# Fitting a nanobody to the helices of an HPt domain

The surface this nanobody covers is made of helices. It belongs to an HPt domain-containing protein from Maricaulaceae, and it mixes exposed hydrophobic side chains with arginines, aspartates and glutamates. The structures here were computed, and every effect on binding is likewise a prediction, not a measurement.

Target sequence: MLDDNRTGADTALLDGAHLHRYTGGDIALEVELYGLLRGQIISTLDALARAGNDAVLWQRLIHTLKGAARGVGAMALGEVCAAQENQPGDPAAITAIRAVAGQTLEAIDTELERRAA

Starting nanobody, 125 residues: DVQLVESGGGLVQPGGSLRLSCAASGFTFSFYYMGWFRQAPGKEREFIGAISPIRNTTYYAISERGRFTISRDNSKNTLYLQMNSLRPEDTAVYYCAATTAGYLDIYRPEKYNYWGQGTLVTVSS

The two are predicted to dock like this:
């Protein structure tokens, strides 16, 4: 059985309480920040796919995504970025980041849909 | 370079069916909302529908309810539009498009990052 307090959200994927404290409860700002993170995740993954084993570019891209993720409350994405920061071009690292990014994107979209209802 | 290339347009009789394809390259297709739009002569570009990246949830303009089906195949980086029961007013250039924007913006053409060149569909006796 799943958690009886059925939220549907994994807070490690998207910590809404963290973002709420950060914005001081500004719902419109939270929606904007989720949208910006969504775009940043996608653009960074596209850039990582093109970076190959360029260590400087890899580390810059991942460091930027790590900071953005942690700032908005996407802590699992921040953790996988931290874990893979020194693994430029490693297929296992790319796979790990893409898996958590996909889950994070789904959580963002679910939350934005919930707020529009 | 990002490319979106539509194909499958052509002449079809009223009541007929047509399947459009959109081949994508140069971006991580599986993470984008993908949309279909159309533009008839002398009209503004019109939203047909969109499909979400991960769960493949489809969204349709109310006017297209029941006749059109959007699908995607992430292994082939291809977006599809199945059109049934075609009518002369469906005559238009059909465009696929990709966006990094979320659910709230999928109907808004100005929020789409990449566009194909379009494929002409003509529905005529």
């Amino acid at each position: 059985m799943l958690d009886d307090n059925r939220t549907g959200a994994d807070t490690a994927l998207l910590d809404g309480a963290h973002l709420h404290r950060y914005t001081g409860g500004d719902i419109a700002l939270e929606v904007e920040l989720y949208g910006l993170l969504r775009g940043q995740i996608i653009s960074t993954l596209d850039a990582l796919a093109r970076a190959g084993n360029d260590a400087v570019l890899w580390q810059r891209l991942i460091h930027t995504l790590k900071g953005a993720a942690r700032g908005v409350g996407a802590m699992a994405l921040g953790e996988v970025c931290a874990a893979q920061e020194n693994q430029p071009g490693d297929p296992a690292a790319i796979t790990a980041i893409r898996a958590v990014a996909g889950q994070t994107l789904e959580a963002i979209d679910t939350e934005l849909e919930r707020r529009a209802a | 370079d990002v490319q979106l290339v539509e194909s499958g347009g052509g002449l079809v009789q009223p009541g007929g069916s047509l399947r459009l394809s959109c081949a994508a390259s140069g971006f991580t297709f599986s993470f984008y909302y993908m949309g279909w739009f159309r533009q008839a002569p002398g009209k503004e570009r019109e939203f047909i529908g969109a499909i979400s990246p991960i769960r493949n949830t489809t969204y349709y303009a109310i006017s297209e309810r029941g006749r059109f089906t959007i699908s995607r195949d992430n292994s082939k980086n291809t977006l599809y539009l199945q059109m049934n029961s075609l009518r002369p007013e469906d005559t238009a250039v059909y465009y696929c498009a990709a966006t990094t924007a979320g659910y709230l913006d999928i109907y808004r053409p100005e929020k789409y990052n990449y566009w194909g060149q379009g494929t002409l569909v003509t529905v005529s006796s």

All three of the nanobody's binding loops met the target in the starting model. In CDR1, F31 lay against target I42, L45, G102 and L105, while T28 and Y32 hydrogen-bonded to target D46. In CDR2, I54 and R55 gathered around target E106. CDR3 held target R38 through the backbone of T100 and A101, then continued toward target E113 and A116.

Each design below was made from the best one so far, called the parent, and compared with it.

## Design 1: A101Y+G102D

When A101Y+G102D was modeled, the complex was destabilized. In the parent's CDR3, A101 made a backbone hydrogen bond to target R38, and G102 only grazed target R38 and D109. The variant could not be placed reliably. Added bulk may have crowded the loop, or the aspartate may have been repelled by target D109, but the two effects cannot be separated. The starting design remained the parent.

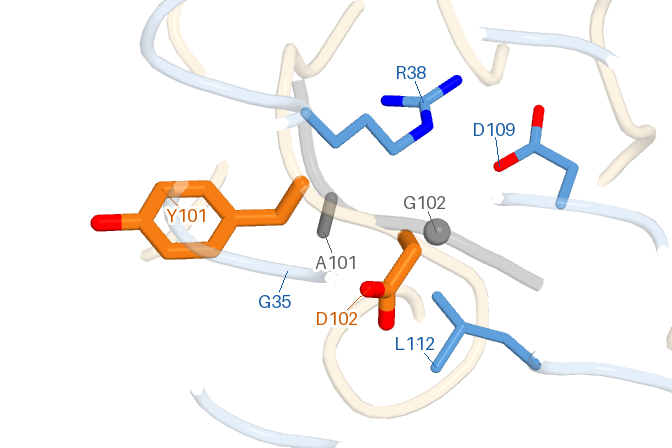
A101Y+G102D near target G35, R38, D109 and L112, with old side chains in gray, new ones in orange and target residues in blue. In every panel, a dashed line is a polar contact in that particular model; a bond that most other predictions lack is treated as absent in the text.

## Design 2: Y103L

Carrying Y103L, the nanobody was predicted to bind less well than its parent. The CDR3 tyrosine had rested against target E113. Leucine keeps hydrophobic character but replaces a flat ring with a forked chain, which may have fitted poorly. No dependable pose emerged to confirm this, and the substitution was dropped.

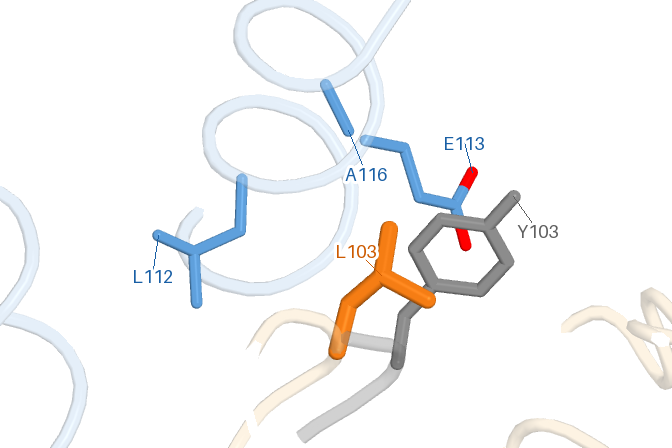
Y103L beside target L112, E113 and A116.

## Design 3: Y33R

The predicted outcome of Y33R was a large loss of binding. Y33, in CDR1, had lain against target R38 and D109, a pair of opposite charges that a neutral ring can cover without repelling either. Arginine might suit the aspartate but conflict with the target's arginine, although the variant's placement was too uncertain to show this. Tyrosine stayed.

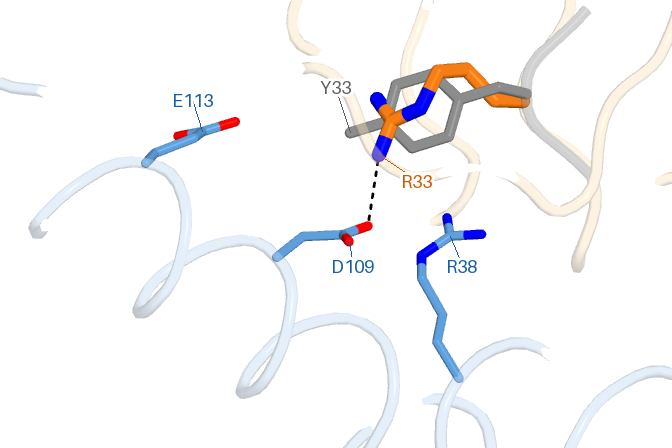
Y33R with target R38, D109 and E113.

## Design 4: F27Y+A101V

Computed affinity after F27Y+A101V was about unchanged. In CDR1, F27 had merely brushed target D46, whereas Y27 settled against target L45, A49, I94 and R98, with a backbone hydrogen bond to the arginine. Binder T28 gained packing too, but lost its backbone bond to target D46. In CDR3, V101 lost alanine's backbone bond to target R38. The gains and losses may have canceled, and neither substitution was kept.

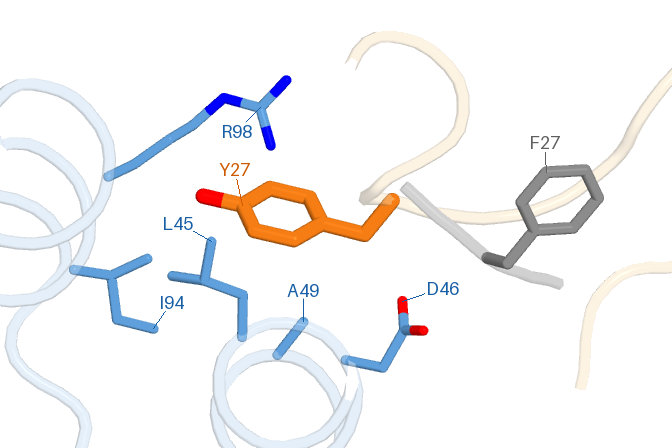
F27Y near target L45, D46, A49, I94 and R98, with the old binder laid onto the new pose.

## Design 5: R55N

The R55N variant was predicted to bind about as well as the parent. R55, in CDR2, had formed a salt bridge with target E106 and a hydrogen bond to target T110. Asparagine made no lasting contact. Elsewhere, binder T28 switched its hydrogen bonding from target D46 to R98, and binder F31 and Y33 gained bonds to target R38 and E113, respectively. These shifts may have compensated for the salt bridge. The parent was retained.

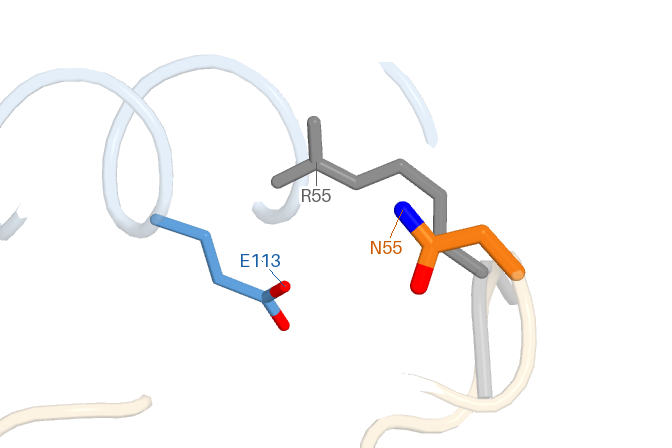
R55N and target E113, with the old binder superimposed on the new pose.

## Design 6: R55I

In the predictions, R55I performed far worse than the parent, and it gave no trustworthy pose. Losing arginine's contacts is unlikely to be the whole reason, since asparagine had lost them harmlessly. More plausibly, a branched hydrophobic side chain suited neither this loop nor the polar surface around target E106 and T110. Arginine stayed.

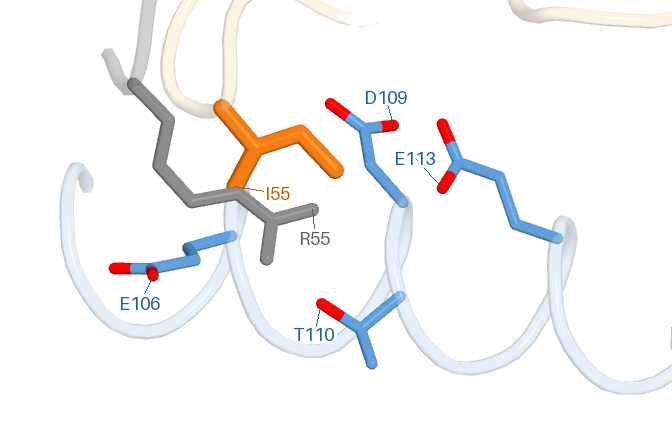
R55I facing target E106, D109, T110 and E113.

## Design 7: G102W

Modeling G102W strongly destabilized the complex. The binder's glycine had sat at the edge of contact with target R38 and D109, and with tryptophan no clear binding arrangement was found. The large, rigid rings probably needed more room than this part of CDR3 offered, right beside the backbone that holds target R38. The substitution was discarded.

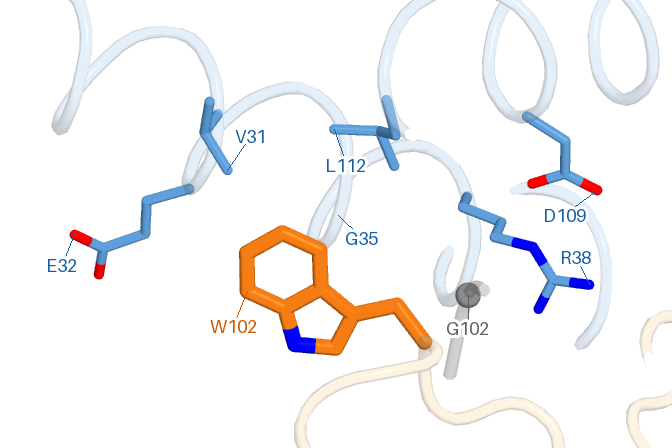
G102W among target V31, E32, G35, R38, D109 and L112.

## Design 8: G102T+L104Y

With G102T+L104Y, the nanobody's predicted binding improved. T102 reached target L112, which glycine had not, and Y104 lay against target V31 and L112, where leucine had met target A116. Threonine's methyl group and tyrosine's ring both suit such a hydrophobic patch, so either or both could be responsible.

CDR1 also rearranged. T28, F31 and Y33 gained hydrogen bonds to target R38's surroundings and to R38 itself: T28 to target R98, F31 to target R38 and Y33 to target E113. Bonds to target D46 were lost. This design became the parent.

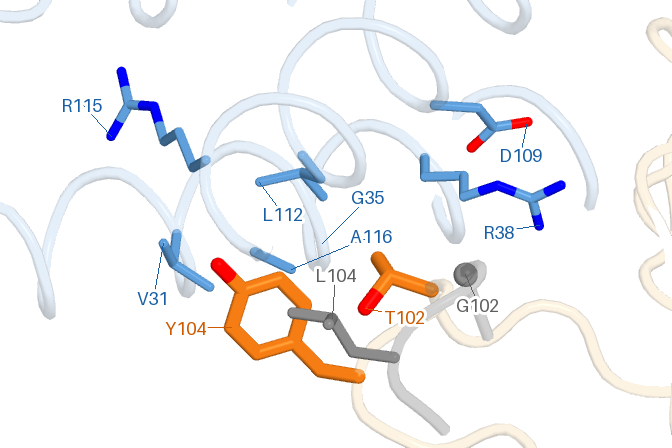
G102T+L104Y with target V31, G35, R38, D109, L112, R115 and A116.

## Design 9: Y33R

On the new parent, the result of Y33R was a loss in modeled binding. Tyrosine had packed against target R38 and D109 and hydrogen-bonded to target E113. Arginine formed a salt bridge with target D109, but brought its positive charge close to target R38. Repulsion and the missing ring probably outweighed the new ion pair, and tyrosine was kept.

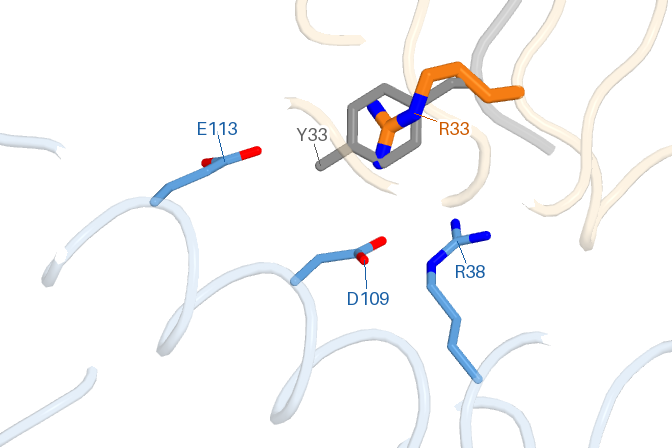
Y33R next to target R38, D109 and E113.

## Design 10: Y33E+Y59E

Predicted affinity after Y33E+Y59E was sharply reduced. Both tyrosines, one in CDR1 and one in CDR2, had hydrogen-bonded to target E113. The variant had no reliable pose, but removing the rings and placing negative charges near target D109 and E113 is a likely explanation. How much each substitution cost is unknown, and neither went forward.

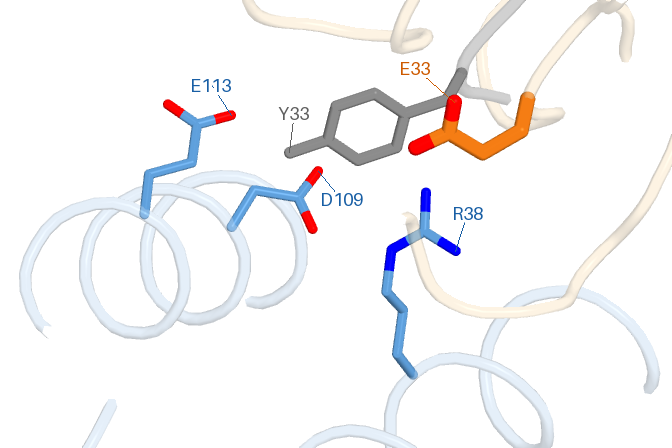
Y33E alongside target R38, D109 and E113.

## Design 11: T28E+Y104I

Versus the parent, T28E+Y104I was predicted to be the weaker binder. In CDR1, E28 turned a hydrogen bond with target R98 into a salt bridge. In CDR3, I104 only skimmed target V31, giving up the tyrosine's packing against target V31 and L112. The shorter reach of isoleucine seems the likelier cause, though the glutamate was not tested alone. Both were dropped.

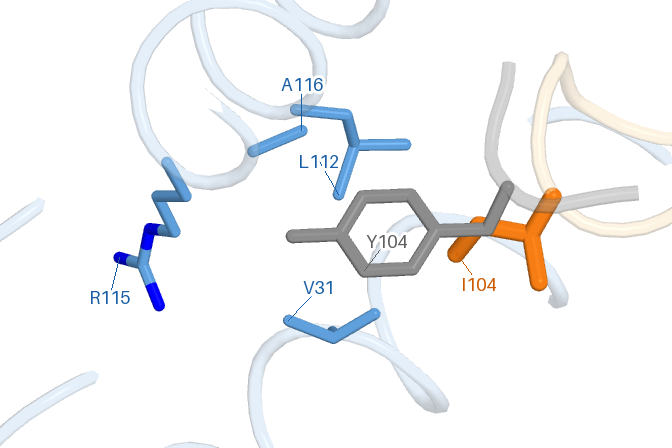
Y104I near target V31, L112, R115 and A116.

## Design 12: Y32V

The Y32V variant performed on par with the parent in the calculations. This CDR1 tyrosine had leaned on target I42, while the smaller valine hardly reached target R38 or I42. The ring's contact apparently added little, perhaps because binder F31 and T100 also covered that isoleucine. The parent stayed as it was.

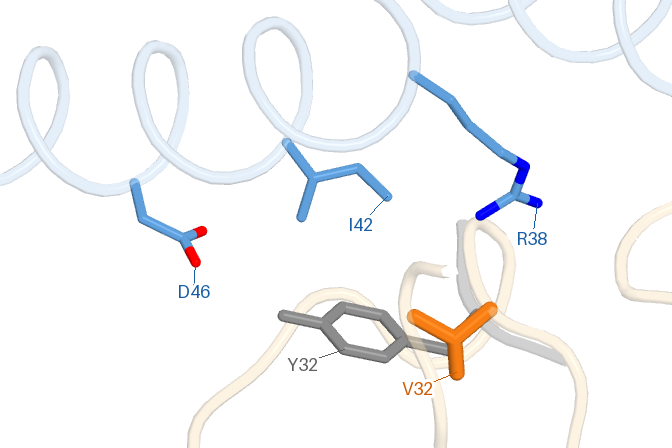
Y32V with target R38, I42 and D46.

## Design 13: F31L

When F31L was modeled, the complex became less stable. The CDR1 phenylalanine had spanned target I42, L45, G102 and L105, and its backbone had bonded to target R38. Leucine kept only the contact with target L105, and binder T28 lost its bond to target R98. A glycine in a helix leaves a shallow hollow, which a broad ring probably fills better than leucine can. F31 was retained.

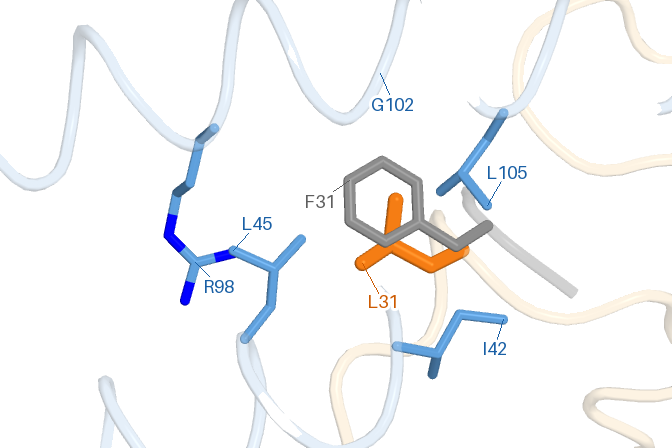
F31L against target I42, L45, R98, G102 and L105.

## Design 14: I54F

Carrying I54F, the nanobody was predicted to bind better than its parent. Isoleucine at this CDR2 position had packed only against target E106, whereas phenylalanine extended across target L105, E106 and D109. Even acidic side chains have nonpolar carbons near their base, and the ring probably gained by covering these along with the leucine. F54 joined T102 and Y104 in the new parent.

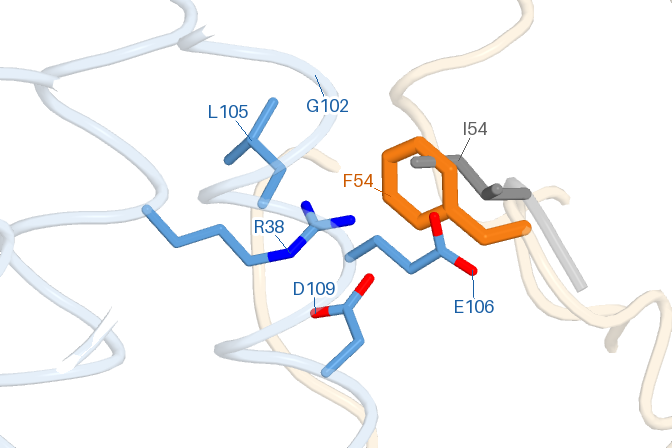
I54F beside target R38, G102, L105, E106 and D109.

## Design 15: T102Y

The computed effect of T102Y was a loss of binding. Threonine had packed against target L112 alone. Tyrosine added target R38 and D109 and hydrogen-bonded to the target backbone at D109 and E113. However, binder Y33 lost its packing on target D109, and binder T28 and F31 lost their bonds to target R98 and R38. The ring may have made its contacts at the expense of CDR1, so that a better-connected residue gave a poorer interface. Threonine stayed.

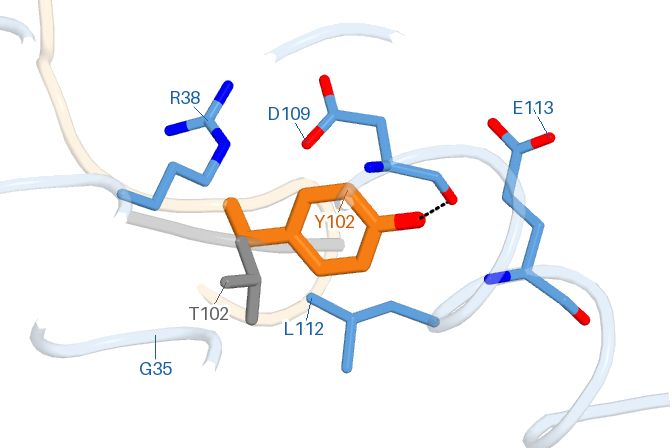
T102Y among target G35, R38, D109, L112 and E113.

## Design 16: Y103V

Modeled affinity after Y103V was improved. The CDR3 tyrosine had rested on target E113 and A116, and valine kept both while adding target L112. Binder Y33 and R55 gained packing on target E113 and T110, respectively, although binder Y59 lost its hydrogen bond. A compact side chain may have let the loops sit closer. Leucine's poorer result here could reflect its longer shape or its different neighbors in the starting loop. This design became the parent.

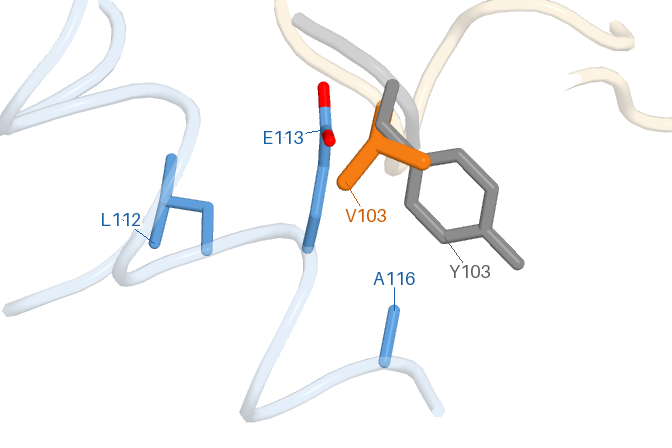
Y103V facing target L112, E113 and A116.

## Design 17: V103P

Next to the parent, V103P was predicted to be a much weaker binder. Proline still met target L112 and E113 but no longer target A116. Binder Y33 lost its packing on target E113, while binder S52 gained a hydrogen bond to it. These modest changes do not explain so large a loss. Proline restricts the backbone and removes its amide hydrogen, which may have strained CDR3. Valine was kept.

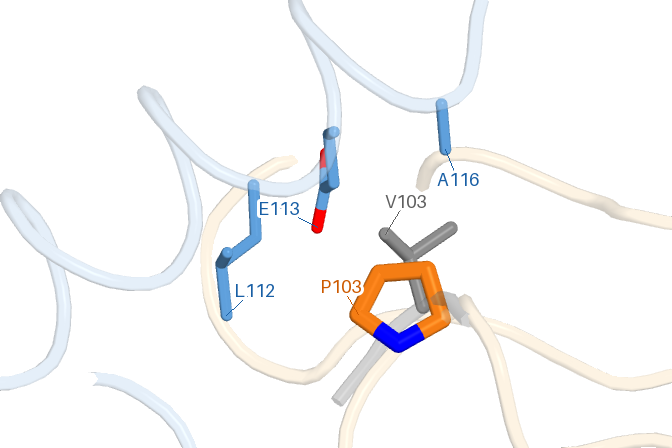
V103P with target L112, E113 and A116.

## Design 18: Y59R

Against the target, the modeled Y59R variant performed about as well as the parent. By now this CDR2 tyrosine only grazed target E113, and arginine was similarly loose near target E113, A116 and A117. Binder Y104 gained a hydrogen bond to the backbone of target A116, while binder R55 lost a salt bridge to target E113 and binder Y33 lost its packing there. An extra charge at the rim seemed to bring no net benefit, and it was not kept.

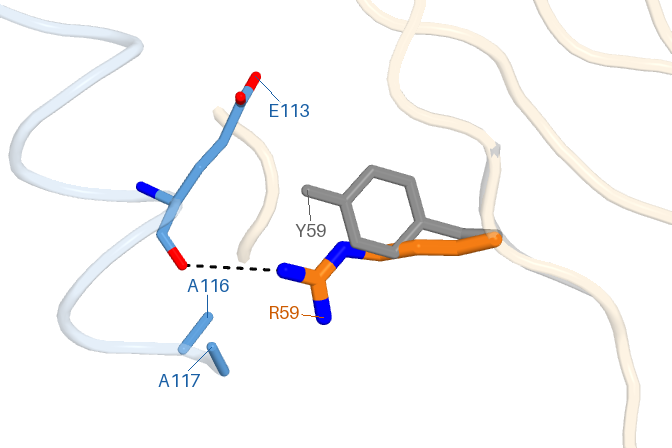
Y59R near target E113, A116 and A117.

## What this target wants from a binder

The best design was design 16, carrying I54F+G102T+Y103V+L104Y. Its predicted binding was far better than that of the start, and its interface was modeled with confidence.

Its sequence: DVQLVESGGGLVQPGGSLRLSCAASGFTFSFYYMGWFRQAPGKEREFIGAISPFRNTTYYAISERGRFTISRDNSKNTLYLQMNSLRPEDTAVYYCAATTATVYDIYRPEKYNYWGQGTLVTVSS

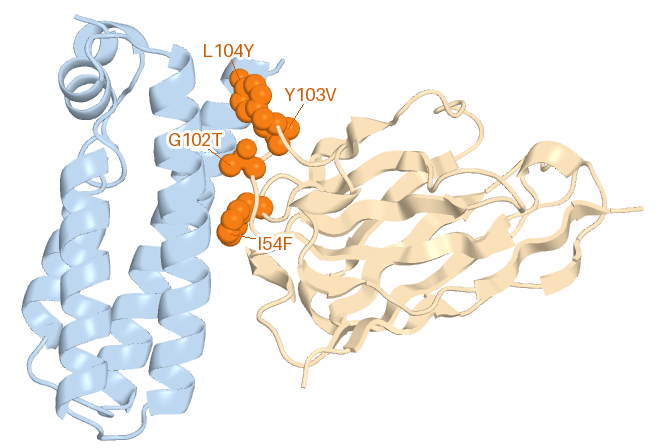
The whole final complex, with the target in pale blue, the binder in pale orange and the side chains that differ from the start as orange spheres.

The predictions favor aromatic rings laid across the helices. Binder F31 covers the hydrophobic patch around target I42, L45 and L105. Binder Y33 sits among target R38, D109 and E113, and binder F54 spans target L105, E106 and D109.

In CDR3, the best model holds target R38 through the backbone of binder T100 and A101, and covers target V31, L112 and A116 with side chains. Here the predictions favor compact residues followed by a ring: threonine at 102, valine at 103 and tyrosine at 104. The benefit of the first and last was seen only as a pair. Binder positions 32 and 59 appear more forgiving, and position 55 accepted either arginine or neutral, polar asparagine.

On the binder, the predictions disfavor a charge at 33, leucine at 31, isoleucine at 55, large rings at 102 and proline at 103, as well as leucine at 103 in the starting loop. Although this surface is rich in charges, the predicted improvements all came from uncharged side chains that packed more broadly against it.